# Fitting a minibinder to a DUF366 domain-containing protein

The surface covered by the binder ran from the target's N-terminus across several loops and strand residues to a helix near its C-terminus. The target was a DUF366 domain-containing protein from Candidatus Coatesbacteria, possibly a single domain of it, and the binder was a 70-residue miniprotein. All structures and changes in binding were computed by a model that judges predicted interfaces, and none was measured.

Target sequence: MLQTRFLPTELTYDGTQLATHWPRRTAGVTGDCVVAFLGPAEVPTENLVDLEDRRTGERITAKRMLHLVGVWFGRTLAETVLRQRLYVFLAAERLRLRGVGVVVEGDDLYTPDRRKLSVSIATKSPLAGLVHLGLNDDPTGAPVLAVGLAELGVGAADFARELLDVFEEAERDLAFAAAKVRAVE

Starting binder: MRYRFKFDPNAETVEELEEEYFEAMEELIDAYEESGDDDEEEFAEDVREFNRNFQEVLREFYLRQLRRNR

Backbone model:
């Protein structure tokens, strides 16, 4: 079961929000949750989680992004990676239903012409699995060939509310799917 | 296992089950944080048992719905 929150105020994502108790401090939510907010992405290399990106001195920068920070208590990294991938596919499905062509490649979203729409990472704290999924709105400053929701004709705040509802329903559906079956030999 | 949860076996809606889930999970996390005990493996096991117990309650809820619809 999942709680969701959409923050009323824009906030710069710098990677420090990818932390076990950040949702409680920021939104008053305790337990398994996804917190969404809009704002710049300015992640210095030292706050990156991806080992290759850290080694090569990469950064995450964009003028405006839809950020989704998820926390699932007591979950392994492997379970968290699977959930990250589910959420990326759910976002892709909702974009396609809006008439926006996207291609999923691992945990990334691209337009068919290979402009990058998203960043994503799954990681673990001692207590929880953690995910950041960022969808560009205005990718100005990104170090790659990028696209944003604004260019694609998708309202970022509107899409954030849609995704949070979809994620809540998906988590209810996962719980029910696990409960409705018998074990086999 | 430090913490035991009992969910209402007679819940009539998914919303009732969700409210219990959210409240009980908050209590589990708060109890761990307040204990000062740094046993992260025990916490993970407590959460796994919590989720297993919730699955059984949700299963019984599903079986009740099937019997009512049949």
């Amino acid at each position: 079961m999942l709680q969701t929150r959409f923050l009323p105020t824009e906030l710069t994502y710098d990677g420090t929000q990818l932390a076990t108790h950040w949702p409680r401090r920021t939104a008053g939510v305790t337990g398994d949750c996804v917190v969404a907010f809009l704002g710049p992405a300015e992640v210095p290399t030292e706050n990156l989680v991806d080992l290759e990106d850290r080694r090569t001195g990469e950064r995450i920068t964009a003028k405006r992004m839809l950020h989704l920070v998820g926390v699932w208590f007591g979950r392994t990294l492997a379970e968290t990676v699977l959930r990250q991938r589910l959420y990326v596919f759910l976002a892709a499905e909702r974009l396609r239903l809006r008439g926006v062509g996207v291609v999923v490649e691992g945990d990334d979203l691209y337009t068919p012409d290979r402009r990058k729409l998203s960043v994503s990472i799954a990681t673990k704290s001692p207590l929880a699995g953690l995910v950041h999924l960022g969808l560009n709105d205005d990718p100005t400053g990104a170090p790659v060939l990028a696209v944003g929701l604004a260019e694609l004709g998708v309202g970022a705040a509107d899409f954030a509310r849609e995704l949070l509802d979809v994620f809540e329903e998906a988590e209810r559906d996962l719980a029910f799917a696990a409960a409705k079956v018998r074990a086999v030999e | 296992m430090r913490y035991r949860f009992k969910f209402d076996p007679n819940a009539e809606t998914v919303e009732e089950l969700e409210e219990e889930y959210f409240e009980a999970m908050e209590e589990l996390i708060d109890a761990y944080e307040e204990s000062g005990d740094d046993d992260e493996e025990e916490f993970a096991e407590d959460v796994r048992e919590f989720n297993r117990n919730f699955q059984e309650v949700l299963r019984e809820f599903y079986l009740r719905q099937l019997r009512r619809n049949r």

Binder helix 1 lay against the target's N-terminal M1, L2 and Q3, helical R24 and R172, and loop residue T30. Helix 2 met the target's P126–L127 loop and the helical stretch from A175 to K180. Both touched target F73, on a strand. Each step mutated the incumbent, the best design so far, and was compared with it.

## Step 1: E18K+V47A+L58P

This variant was far less likely to bind, by the model. No reliable pose emerged, so only the old contacts offered clues. Binder E18 had formed a salt bridge with target R172, V47 had touched target G74, and L58 had rested on target A175, F176 and A179. Lysine probably put like charges together, alanine removed bulk, and proline may have disrupted helix 2. The starting design remained the incumbent.

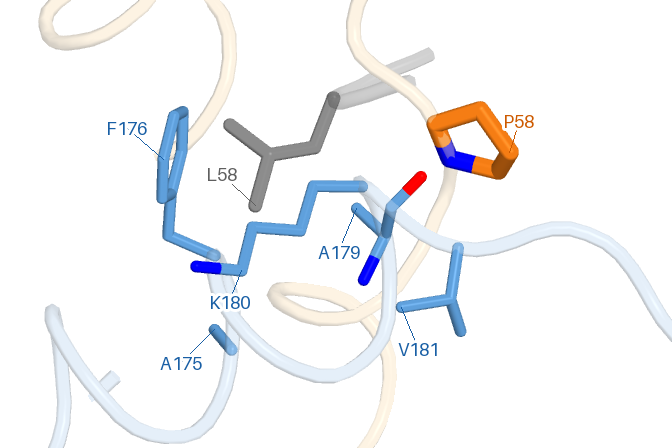
L58P near target A175, F176 and A179, with the variant laid onto the earlier pose, the old side chain gray, the new one orange and target residues blue. Only one of the repeated predictions is pictured each time, with dashes for its possible hydrogen bonds; the discussion ignores those that don't recur across predictions.

## Step 2: E18D+I29F+V47I

These mutations were predicted to stabilize the complex. On helix 1, the shorter D18 kept the salt bridge to target R172 but left target M1. F29 retained isoleucine's contacts with target T30 and F73 and also reached R24. On helix 2, I47 traded target G74 for F73 and L127.

Binder M25 also settled against target T30 and G31, although Y32, E33 and F43 lost contacts. The larger hydrophobic side chains plausibly filled the space around target F73 better, but no mutation was tested alone. All three were carried forward.

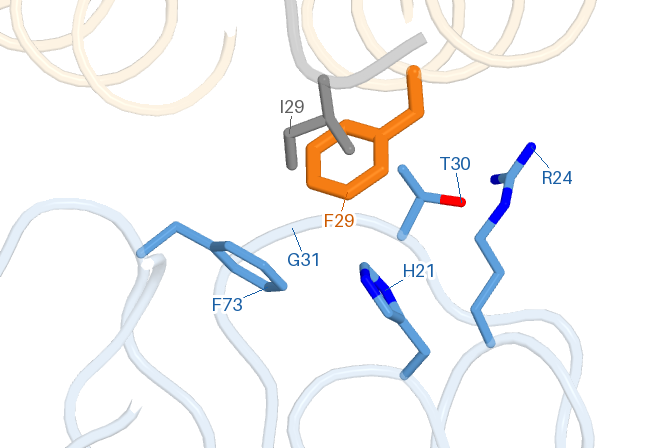
I29F beside target H21, R24, T30, G31 and F73.

## Step 3: F22S+N51W

The model rated this pair less likely to bind. Binder F22 had covered target M1, L2 and Q3, whereas the small serine only grazed Q3. On helix 2, W51 kept asparagine's hydrogen bond to the target F73 backbone and added contact with R75. Meanwhile binder M25 lost target T30, and L58 lost target A175. Reduced coverage of the N-terminus or a shift caused by the bulky tryptophan could have been responsible. Neither mutation was kept.

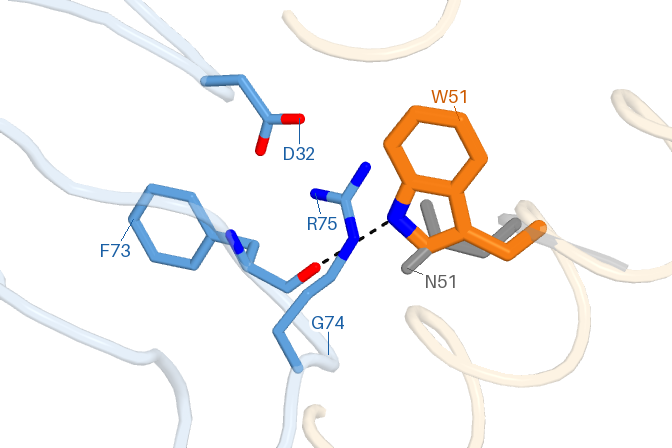
N51W among target D32, F73, G74 and R75.

## Step 4: F22N+R48E

Predicted stability was essentially unchanged. Binder N22 gave up target M1 and L2 but stayed against Q3 and hydrogen-bonded to it, while D18 gained a hydrogen bond to the target M1 backbone. These polar interactions may have compensated for the missing ring. Position 48 on helix 2 only brushed target G74 with either charge. The incumbent stayed.

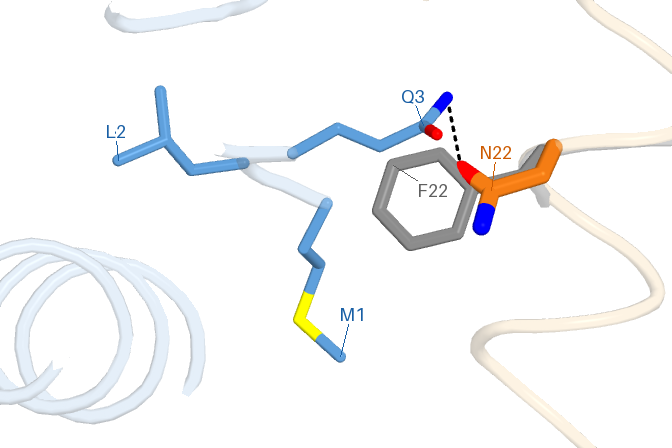
F22N next to target M1, L2 and Q3.

## Step 5: D18W+M25Y+R48Q

Together these were predicted to destabilize the complex. Binder W18 lay against target M1 and R172 but could not form a salt bridge. Y25, on helix 1, kept target G31 and lost T30. Q48 gained a hydrogen bond to the target G74 backbone, while binder V14 and L58 lost hold of target F176. The missing charge pair was a plausible cost, as was replacing flexible methionine with a rigid ring. The variant was discarded.

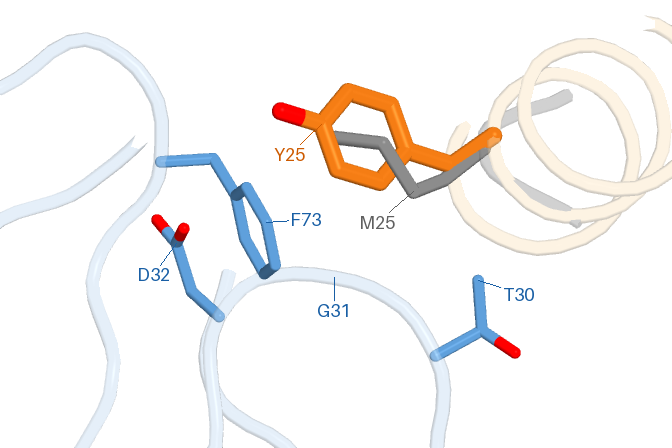
M25Y by target T30, G31, D32 and F73.

## Step 6: V14R+A44L

By the model, this design was more likely to bind. Binder V14, on helix 1, had touched target R172 and F176. Arginine left F176 but lay along R172 and hydrogen-bonded to its backbone, showing how a long basic side chain can engage another arginine's carbonyl despite their like charges. On helix 2, A44 had scarcely reached the target's P126–L127 loop, whereas leucine made nonpolar contact with L127.

Binder Y21 also gained a hydrogen bond to the target M1 backbone, though E40, I47 and L58 each gave up some packing. Either mutation, or both, could explain the gain, and the pair joined the incumbent.

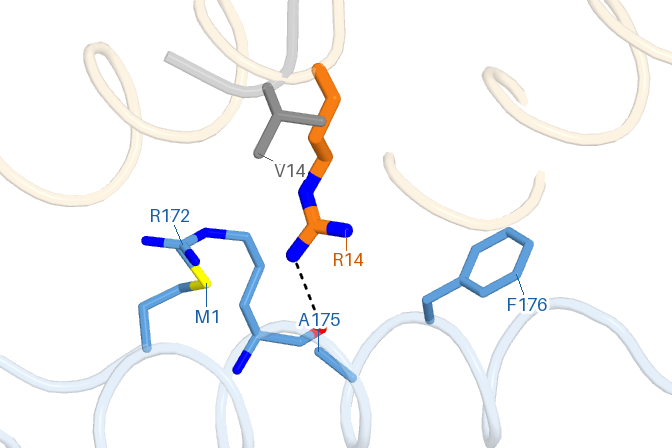
V14R near target M1, R172, A175 and F176.

## Step 7: Y21L+R48H+R59I

A less stable complex was predicted. Binder L21 still touched target M1 but could not reproduce tyrosine's hydrogen bond. On helix 2, I59 stayed against target A179 but lost arginine's hydrogen bonds to the backbones of A179 and V181. H48 sat more closely on target G74. The loss of backbone bonds at both sites probably outweighed that addition, and the incumbent was retained.

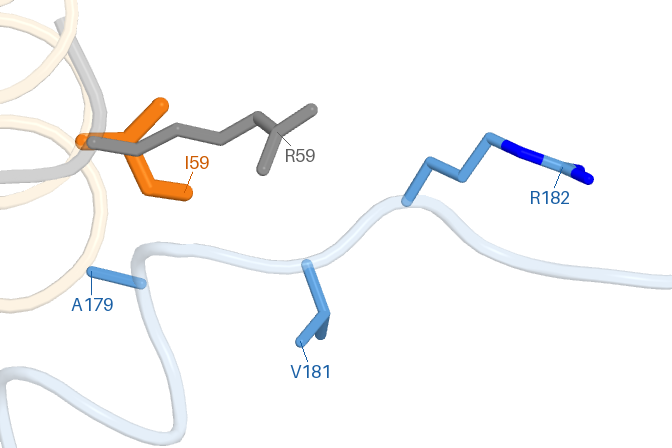
R59I beside target A179, V181 and R182.

## Step 8: E19D+Q55M

This pair left the modelled likelihood of binding about the same. Position 19, on helix 1, had no lasting target contact with either acid. On helix 2, Q55 had hydrogen-bonded to the target A175 backbone, while methionine lay across A175, A178 and A179. Nonpolar contact with these alanines apparently made an even exchange for the bond. Neither mutation was adopted.

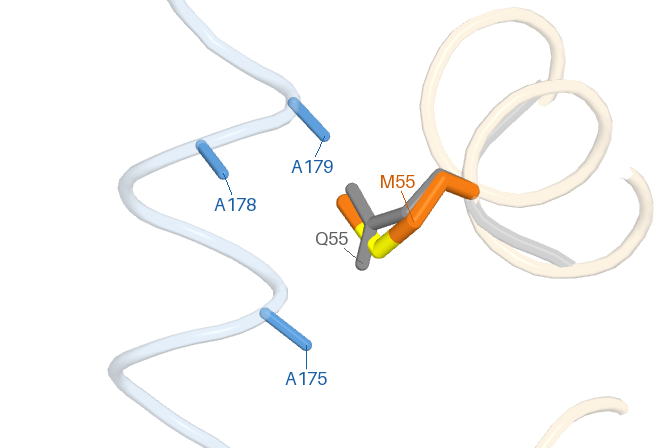
Q55M over target A175, A178 and A179.

## Step 9: Y21F+F29M

Binding became less likely in the model. Binder F21 kept a ring against target M1 but lacked the hydroxyl that had bonded to its backbone. F29 had spanned target R24, T30, G31 and F73, and methionine reached only F73. Nearby, binder E26 lost its salt bridge to target R24 and its hydrogen bond to T30. This suggested that the broad ring helped seat neighboring residues, although the missing hydroxyl may also have mattered. The incumbent stood.

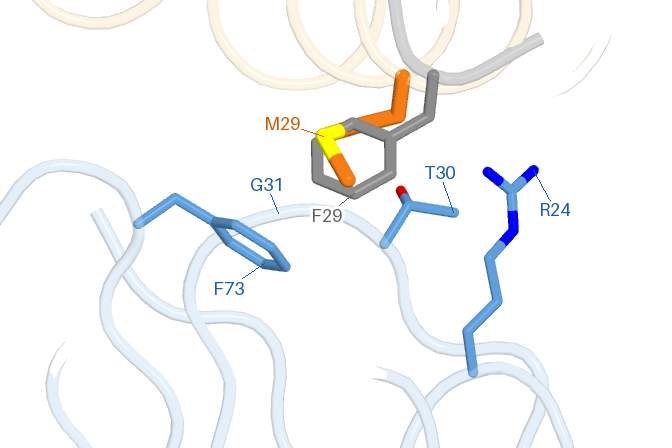
F29M facing target R24, T30, G31 and F73.

## Step 10: F22L+F29L+R59L

The predicted result was a strongly destabilized complex. Binder L22 kept only target Q3, L29 lost target R24 and G31, and L59 hardly met target A179 and made none of arginine's backbone bonds. Hydrogen bonds from binder Y21 and E26 vanished too. Leucine is hydrophobic and suits helices, but it seemingly replaced neither the breadth of the rings nor the polar reach of arginine. All three mutations were dropped.

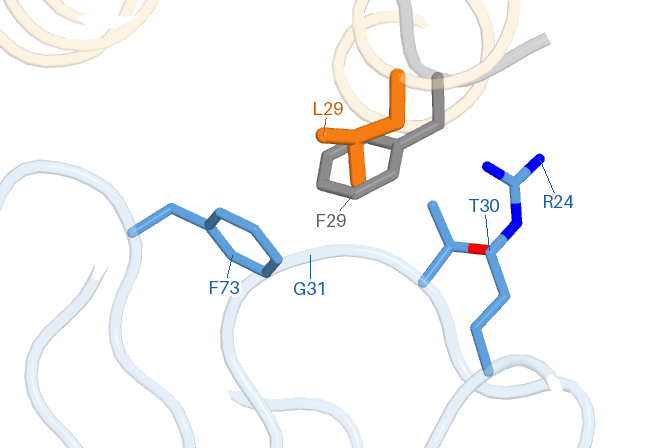
F29L against target R24, T30, G31 and F73.

## Step 11: D30Y+E33L+N51Y

The model judged this variant much less likely to bind. Binder D30 and E33, on helix 1, had both formed salt bridges with target R24. Y30 instead touched target T30, and L33 met R24 without a complementary charge. Y51 preserved the bond to the target F73 backbone, added one to D32 and touched R75.

Farther away, binder R14 and D18 lost their polar links to target R172. Stripping acidic partners from R24 was a likely cause, but a large ring at position 51 had also featured in step 3 and may have contributed. The incumbent was unchanged.

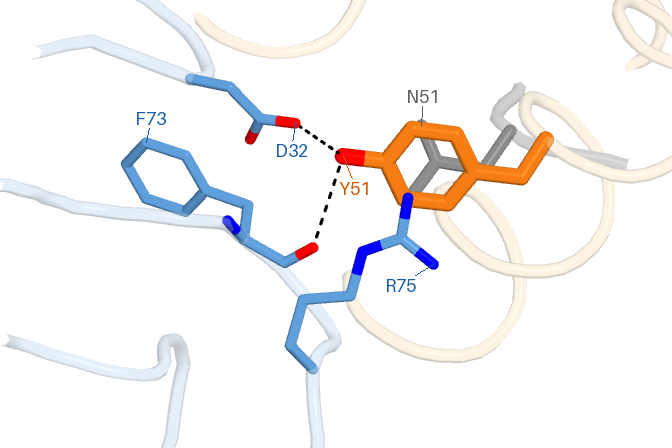
N51Y near target D32, F73 and R75.

## Step 12: F22N+F43L

The complex was predicted to be destabilized. Binder N22 touched target Q3 and bonded to the M1 backbone, while L43 on helix 2 kept phenylalanine's contact with target L127. Elsewhere, binder D18 lost its salt bridge, Y21 its hydrogen bond and M25 its contact with target T30. F22N had been tolerated in step 4, but both the incumbent and the accompanying mutation now differed, so the cause remained uncertain. The pair was rejected.

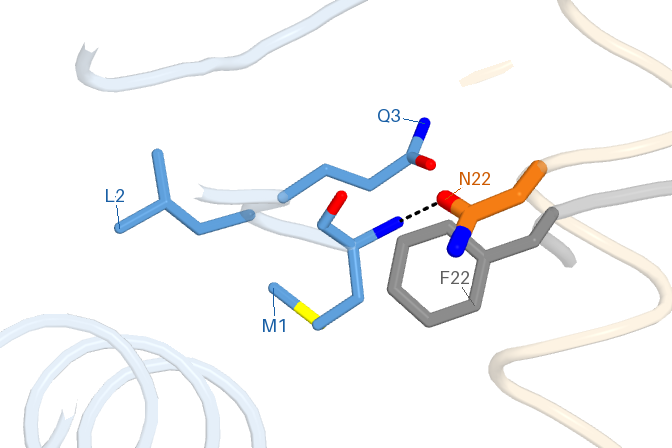
F22N beside target M1, L2 and Q3.

## Step 13: Y21L+F22N

This combination lowered the modelled chance of binding. Binder L21 made no persistent target contact, and N22 offered only a hydrogen bond to the target M1 backbone. Removing both adjacent rings probably left the target's N-terminus too thinly covered. The incumbent kept its place.

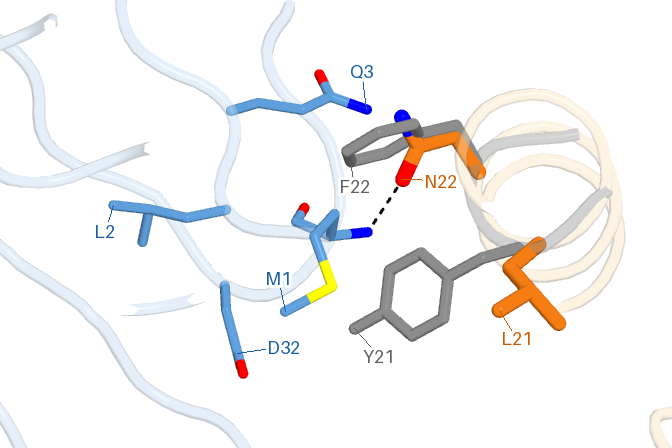
Y21L+F22N near target M1, L2, Q3 and D32.

## Step 14: F22N+E26K

The model predicted a loss of stability. Binder N22 hydrogen-bonded to target Q3 and the M1 backbone. E26 had paired with target R24 and bonded to T30, whereas lysine merely skimmed T30 and brought a positive charge near the arginine. The losses at binder D18, Y21 and M25 seen in step 12 recurred, so the charge reversal could not take all the blame. Neither mutation was retained.

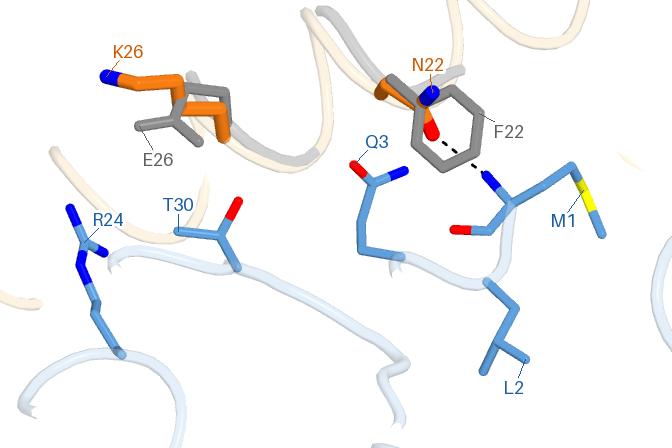
F22N+E26K with target M1, L2, Q3, R24 and T30.

## Step 15: L58E+Y62I

These helix 2 mutations made binding less likely, by the model. Binder L58 had rested on target A175 and A179, but glutamate made only glancing contact with target M1 and A175. I62 kept target F176 and exchanged K180 for A175 and A179. Binder R14 and Q55 lost their backbone hydrogen bonds. A charged group probably suited the alanine-rich surface poorly, though the effect of losing tyrosine could not be separated. The variant was set aside.

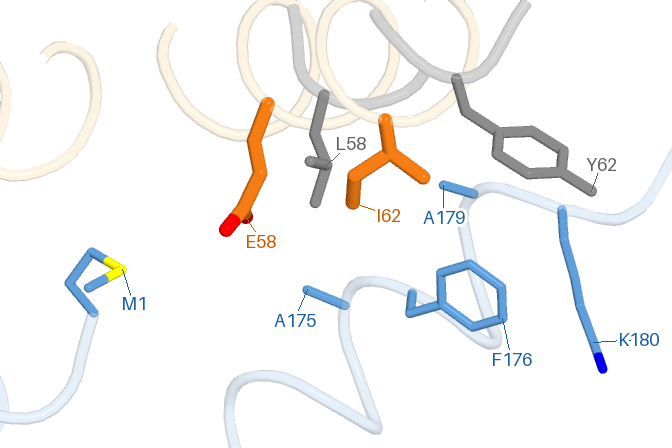
L58E+Y62I by target M1, A175, F176, A179 and K180.

## The final design and what the target favored

The best design came from step 6 and carried V14R+E18D+I29F+A44L+V47I. By the model, it was far more likely to bind than the start, and its interface was predicted with confidence.

Final binder: MRYRFKFDPNAETREELDEEYFEAMEELFDAYEESGDDDEEEFLEDIREFNRNFQEVLREFYLRQLRRNR

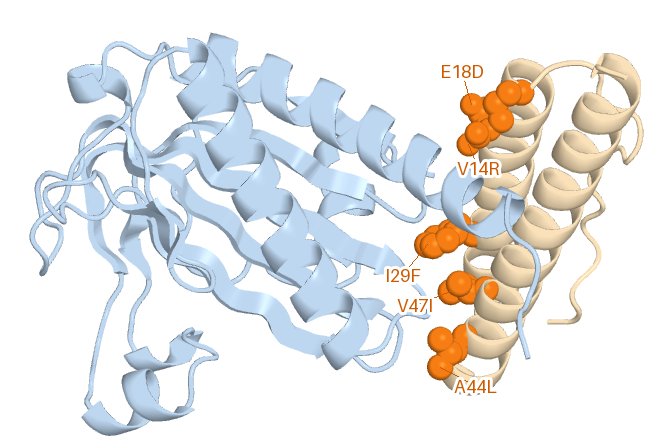
The whole final complex, with the target pale blue, the binder pale orange and the side chains that differ from the start as orange spheres.

On binder helix 1, the predictions favored acids facing the target's arginines: D18 for R172, and E26, D30 and E33 for R24. They also favored R14 reaching the target R172 backbone, Y21 with its hydroxyl at target M1, and a broad ring at 29 between target R24 and F73. Phenylalanine was the safest choice at 22, although asparagine was tolerated in one setting.

On helix 2, the preferred design placed hydrophobic F43 and L44 against target L127, I47 against F73, and L58 and Y62 along the C-terminal helix. Compact N51 and long, polar R59 bonded to the target backbone, while position 55 accepted glutamine or methionine.

Because mutations came in groups, these preferences remained inferences. The predictions argued against removing or reversing the acidic charges, replacing the ring at 29, putting large rings at 51, placing proline or glutamate at 58, and exchanging the hydrogen bonds of Y21 and R59 for purely nonpolar contact.